User: A methionine sits amid acidic residues on a helix of my target, the MmcQ/YjbR family DNA-binding protein from Pelagibacterium. What does an antibody Fv need to bind there?

Target: MDFDDVFAVASKFPGVVRSTSYGTPSIKLGTKFLLREREPGILALQRPSIDERDMLIEADPGLFFITDHYRDYPYVLVRMDRLTPEHFRALFETIWREKATKSQISAYDR

Starting Fv: VH: QVQLQQSGPRLVRPSQTLSLTCAISGDFDSTKPNMFSWIRQSPSRGLEWLGRTFFGIIYKNDYAVSVKSRITVNPDTSRNQFTLQLNSVTPEDTALYYCARFRFRSRRSYIEYWGQGTLVTVSS VL: QSALTQPASVSGSPGQSITISCTGTSSDFGDDYSVTWYQQHPDKAPKVLLYYVNKRASGVSSRFSGSKSGNTASLTISGLQAEDQADYHCSSFTTSKQYVFGGGTKLTVL

Reply: The structures and changes in binding described here are all predictions, not measurements. Binder residues are marked HC or LC for heavy or light chain, numbered sequentially rather than by an antibody scheme; unmarked residues are the target's.

Initially, all three HC CDR loops touch Met55, while HC Arg52 and LC Lys97 form salt bridges with Glu58. Each step is compared with the parent, the best design so far, and only improvements carry forward.

User: What does HC p.Pro33Met + p.Ile57Val do?

Reply: Predicted affinity rises, and this becomes the parent. In CDR-H1, HC Met33 keeps proline's contacts with Glu52 and Met55 and adds Leu56. In CDR-H2, HC Val57 also reaches Leu56, keeping Ala90 and Leu91 but losing a backbone hydrogen bond to His87. Another, from HC Ser106 to Asp51, disappears too. Covering hydrophobic Leu56 may outweigh these losses, though neither substitution is tested alone.

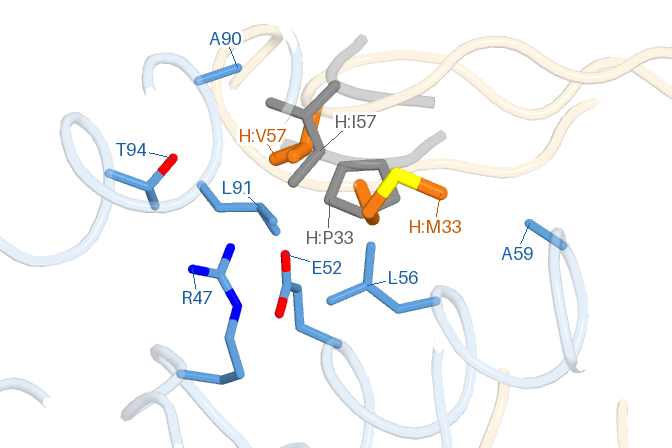
HC p.Pro33Met + p.Ile57Val near Glu52, Leu56 and Leu91, with old side chains gray, new ones orange and target residues blue. In every panel, a dashed line is a polar contact in that particular model; some don't hold up in repeat predictions, and the text doesn't count them.

User: And HC p.Met33Leu + p.Arg107Leu?

Reply: Computed binding goes down. HC Leu33 holds Met55 and Leu56 but loses Glu52. In CDR-H3, HC Arg107 lies against Asp54 and hydrogen-bonds to it through the backbone, whereas leucine finds no lasting contact. Either loss could matter.

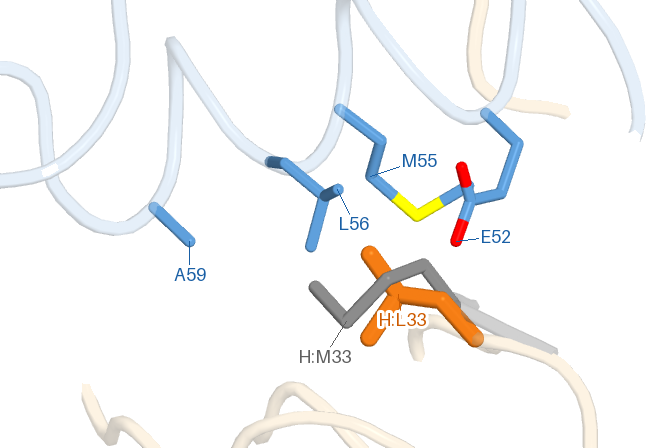
HC p.Met33Leu beside Glu52, Met55 and Leu56.

User: What about HC p.Phe54Arg + LC p.Lys97Arg?

Reply: The calculation strongly disfavors it. HC Arg54, in CDR-H2, stays against Ala59 but trades ring packing on Glu58 for a salt bridge. In CDR-L3, LC Arg97 replaces lysine's salt bridge to Glu58 with a hydrogen bond to that residue's backbone. The relocated charge pair apparently cannot make up for what is lost.

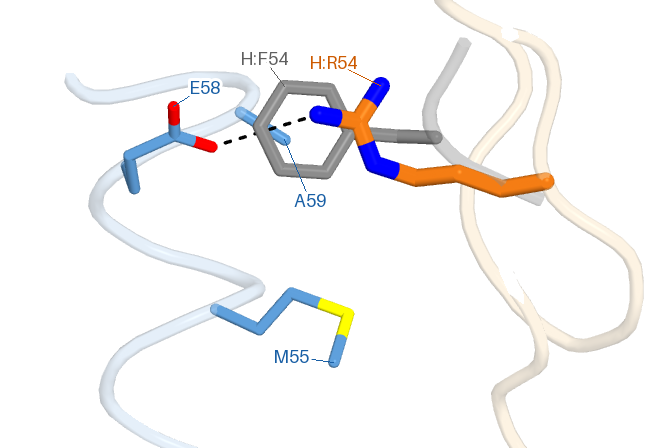
HC p.Phe54Arg with Met55, Glu58 and Ala59.

User: How does HC p.Lys32Leu + p.Phe104Thr fare?

Reply: Computed binding goes up, so both substitutions join the parent. HC Leu32, in CDR-H1, gives up a salt bridge to Glu98, keeps Pro48 and gains Glu52. HC Thr104, in CDR-H3, touches Asp54 and Met55, where phenylalanine touches Met55 and Glu58. HC Met35 also meets Met55 now. Better packing along the helix is plausible, but the credit cannot be divided.

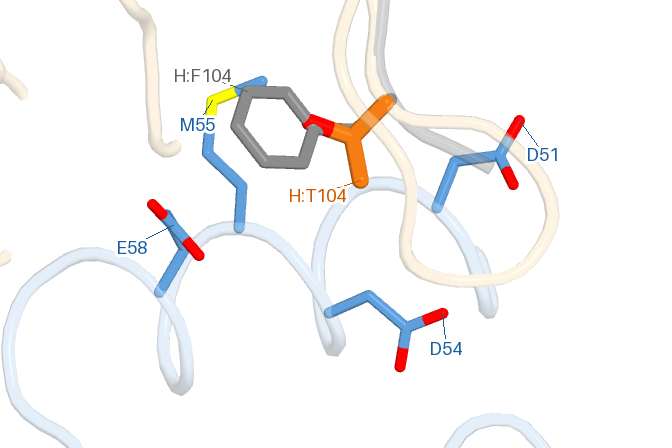
HC p.Phe104Thr facing Asp54, Met55 and Glu58.

User: What follows from HC p.Met33Leu + p.Thr104Trp?

Reply: Predicted affinity falls sharply. Tryptophan adds Asp51 and Glu58 to threonine's contacts, but HC Leu33 loses both packing and a backbone hydrogen bond with Glu52. HC Leu32 also leaves Glu52, and HC Met35 leaves Met55. Branched leucine may seat CDR-H1 less well than flexible methionine.

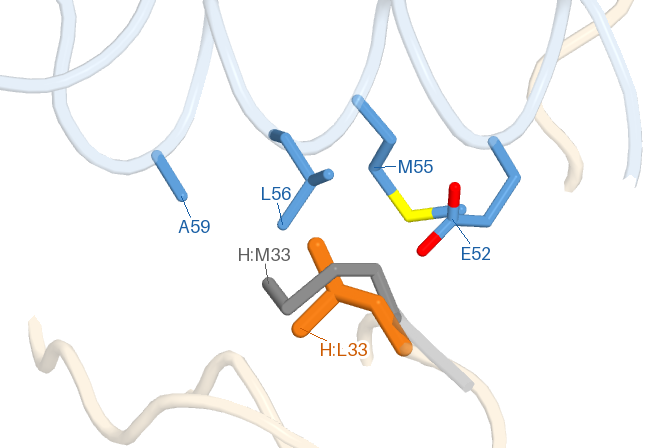
HC p.Met33Leu among Glu52, Met55, Leu56 and Ala59.

User: And HC p.Thr104Trp + p.Arg105Lys?

Reply: Predicted affinity holds about level, and the parent stays. Tryptophan again adds Asp51 and Glu58, perhaps offset by HC Met35 and HC Arg107 losing their packing on Met55 and Asp54, respectively. HC Lys105, like arginine, only grazes Asp51.

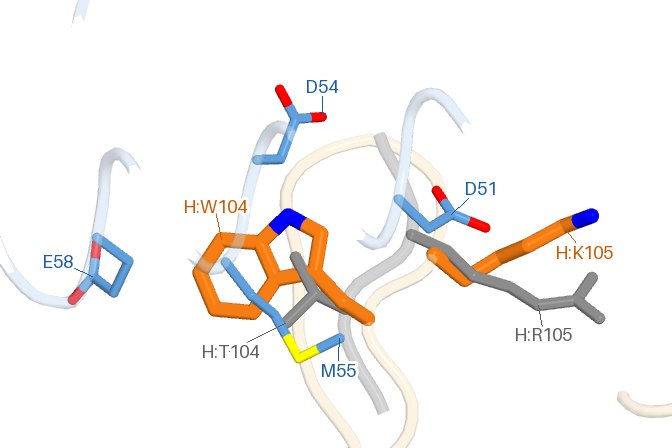
HC p.Thr104Trp + p.Arg105Lys near Asp51, Asp54, Met55 and Glu58.

User: What about HC p.Thr31Ser + p.Thr104Trp?

Reply: Computed binding is essentially unchanged. Neither residue at HC position 31, in CDR-H1, has a stable contact here, and tryptophan makes the same trade. Two neutral results with HC Trp104 point to HC Leu33 as the likelier liability in their earlier pairing.

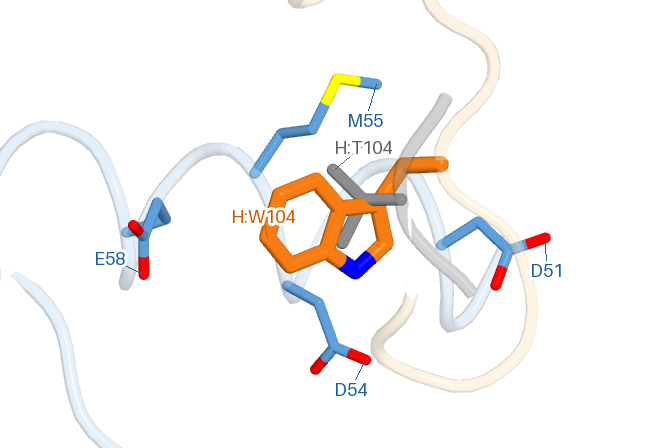
HC p.Thr104Trp alongside Asp51, Asp54, Met55 and Glu58.

User: What happens with HC p.Leu32Ser + p.Thr104Tyr?

Reply: The calculation has no clear preference. The smaller HC Ser32 keeps Glu52 but loses Pro48. HC Tyr104 adds packing and a hydrogen bond with Glu58, while HC Met35 loses Met55. Gains and losses may cancel.

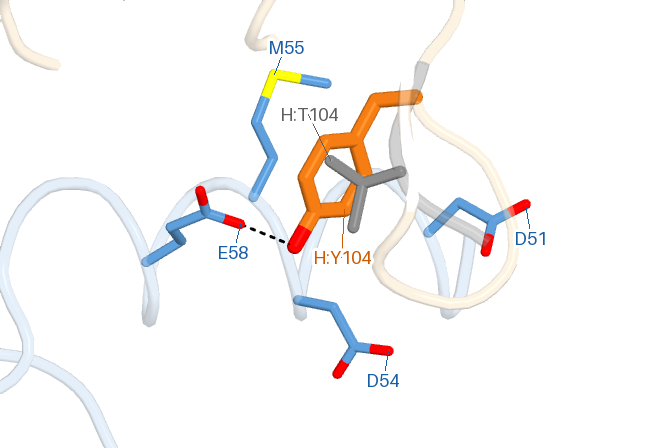
HC p.Thr104Tyr beside Asp54, Met55 and Glu58.

User: And with HC p.Phe54Trp + p.Thr104Tyr?

Reply: Predicted affinity stays about the same. HC Trp54 covers Met55, Glu58 and Ala59 just as phenylalanine does, suggesting that either ring suits this surface. Tyrosine adds Asp51 and Glu58, but again HC Met35 comes off Met55.

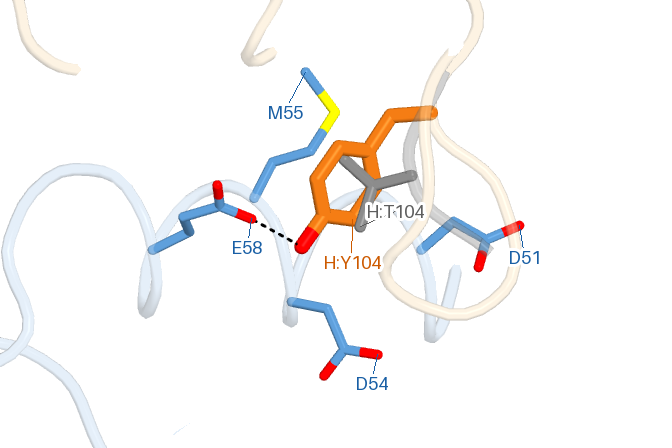
HC p.Thr104Tyr with Asp51, Asp54, Met55 and Glu58.

User: How about HC p.Ile58Asp + p.Arg107Ile?

Reply: Computed binding drops steeply, and the complex cannot be modelled reliably. In the parent, HC Ile58 of CDR-H2 rests on Ala59, Phe64 and His87, and HC Arg107 on Asp54 and Ile66. Burying a carboxylate on a largely nonpolar patch is probably costly, as may be removing a positive charge beside an acidic helix.

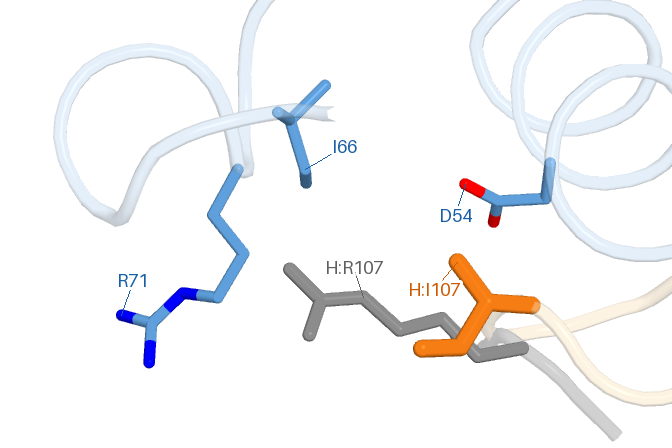
HC p.Arg107Ile near Asp54, Ile66 and Arg71.

User: What does HC p.Met33Lys + p.Ser106Lys give?

Reply: A large fall in predicted affinity, with no trustworthy placement of the binder. HC Ser106, in CDR-H3, merely skims Asp51 and Asp54, but HC Met33 nestles against Met55 and Leu56. A charge may be unwelcome there despite nearby Glu52.

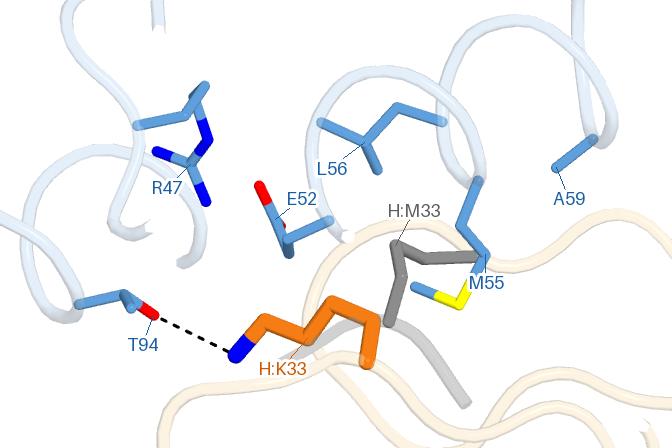
HC p.Met33Lys amid Glu52, Met55 and Leu56.

User: And HC p.Ile58Asp + p.Phe102Asp?

Reply: It is heavily disfavored by the calculation, and the new contacts are too uncertain to read. HC Phe102, in CDR-H3, only brushes Met55 in the parent. Losing HC Ile58 beside Phe64 is again a suspect, though the acidic target could repel either aspartate.

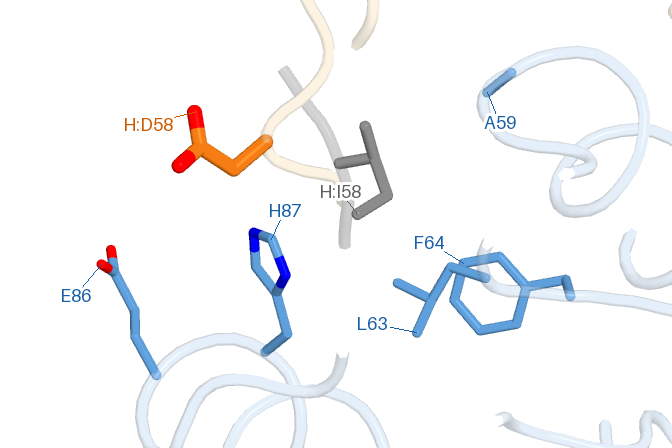
HC p.Ile58Asp, overlaid on the parent's pose, near Ala59, Phe64 and His87.

User: What about HC p.Asn34Phe + p.Phe54Met?

Reply: Computed binding goes far down. In CDR-H1, HC Phe34 lacks even asparagine's light touch on Met55. HC Met54 keeps Glu58 and Ala59 but loses Met55, and the backbone hydrogen bond from HC Met33 to Glu52 goes too. The missing ring, a disturbed CDR-H1 or both could be responsible.

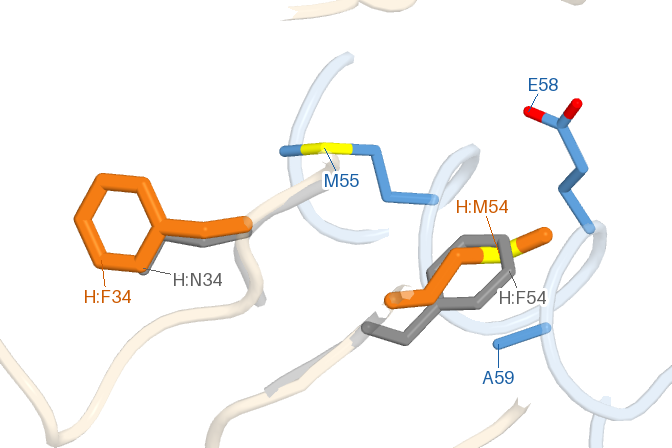
HC p.Asn34Phe + p.Phe54Met around Met55, Glu58 and Ala59.

User: How does HC p.Met33Arg + p.Ser106Arg do?

Reply: Predicted affinity falls a long way, and no dependable structure emerges. As with the lysines, methionine's packing on Met55 and Leu56 is presumably worth more than added attraction to the surrounding acids.

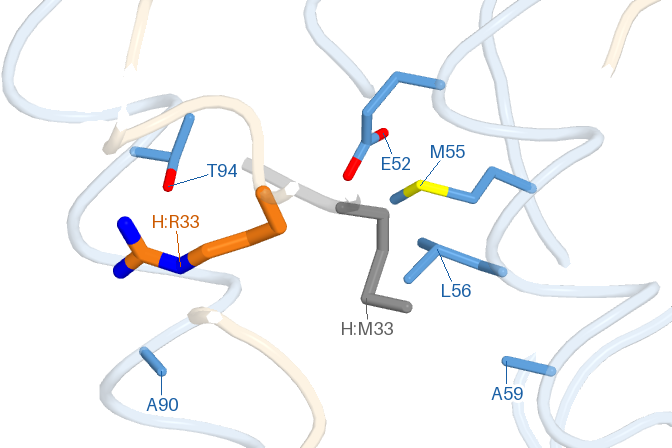
HC p.Met33Arg next to Glu52, Met55 and Leu56.

User: And HC p.Met33Tyr + p.Arg107Tyr?

Reply: The calculation disfavors this pair by a wide margin and leaves its geometry unsettled. A rigid ring may not fit methionine's place beside Leu56, and the hold of HC Arg107 on Asp54 and Ile66 is also at risk.

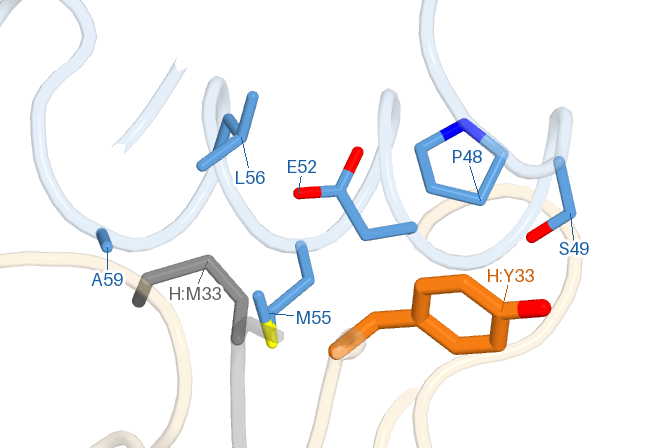
HC p.Met33Tyr near Pro48, Glu52, Met55 and Leu56.

User: What comes of HC p.Leu32Ile + p.Met33Phe?

Reply: Computed binding goes down sharply. HC Ile32 loses Glu52 and only skirts Pro48 and Thr94. HC Phe33 touches the same residues as methionine but lacks the backbone hydrogen bond to Glu52. The binder shifts, and CDR-H2 loses packing on Leu56, Glu58 and Phe64. Despite new contacts from CDR-H3 and CDR-L3, hydrophobicity without the matching shape seems insufficient.

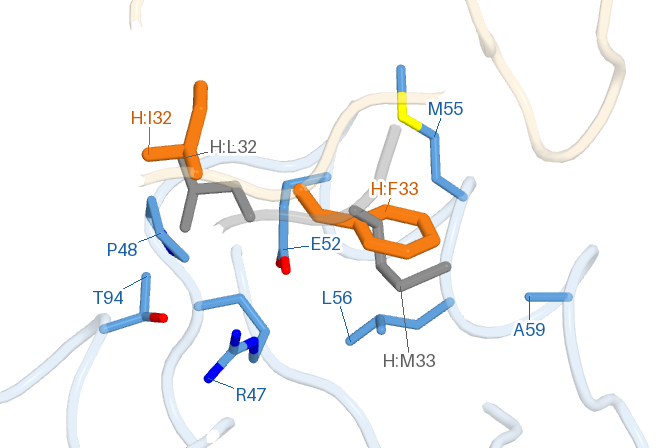
HC p.Leu32Ile + p.Met33Phe with Pro48, Glu52, Met55, Leu56 and Thr94.

User: And HC p.Arg52Gly + p.Arg105Ile?

Reply: Predicted affinity falls greatly. HC Gly52 removes the CDR-H2 salt bridge to Glu58, while HC Ile105 stays peripheral, like the arginine it replaces. The lost bridge is the likelier cause, though glycine could also loosen the loop.

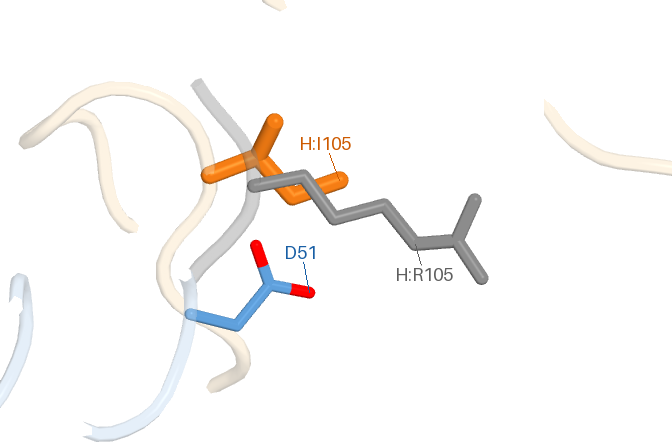
HC p.Arg105Ile beside Asp51.

User: Which design is best overall?

Reply: The parent from the fourth step, carrying HC p.Lys32Leu + p.Pro33Met + p.Ile57Val + p.Phe104Thr. Its predicted binding is far better than the starting design's, with moderate confidence in the modelled interface.

Final Fv: VH: QVQLQQSGPRLVRPSQTLSLTCAISGDFDSTLMNMFSWIRQSPSRGLEWLGRTFFGVIYKNDYAVSVKSRITVNPDTSRNQFTLQLNSVTPEDTALYYCARFRTRSRRSYIEYWGQGTLVTVSS VL: QSALTQPASVSGSPGQSITISCTGTSSDFGDDYSVTWYQQHPDKAPKVLLYYVNKRASGVSSRFSGSKSGNTASLTISGLQAEDQADYHCSSFTTSKQYVFGGGTKLTVL

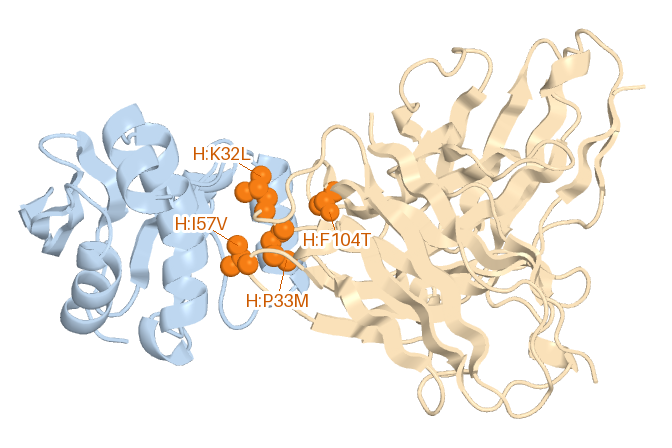
The whole final complex, target pale blue and binder pale orange, with side chains that differ from the start as orange spheres.

User: So what does this target want from a binder?

Reply: The predictions favor fitted nonpolar packing around Met55, Leu56 and Ala59, edged by specific polar contacts. Because substitutions come in pairs, preferences at single positions are inferences.

They favor flexible, unbranched methionine at HC position 33, an aromatic ring at HC 54, and aliphatic side chains at HC 57 and 58, toward Leu91 and Phe64. They also favor keeping HC Arg52 paired with Glu58 and HC Arg107 against Asp54. HC positions 32 and 104 look more permissive: leucine and threonine serve, and the extra contacts of tryptophan or tyrosine at HC 104 bring no evident gain.

The things to avoid, by these predictions, are branched, aromatic or charged replacements for HC Met33, aspartate at HC position 58, and trading fitted packing for positive charge simply because the target is acidic.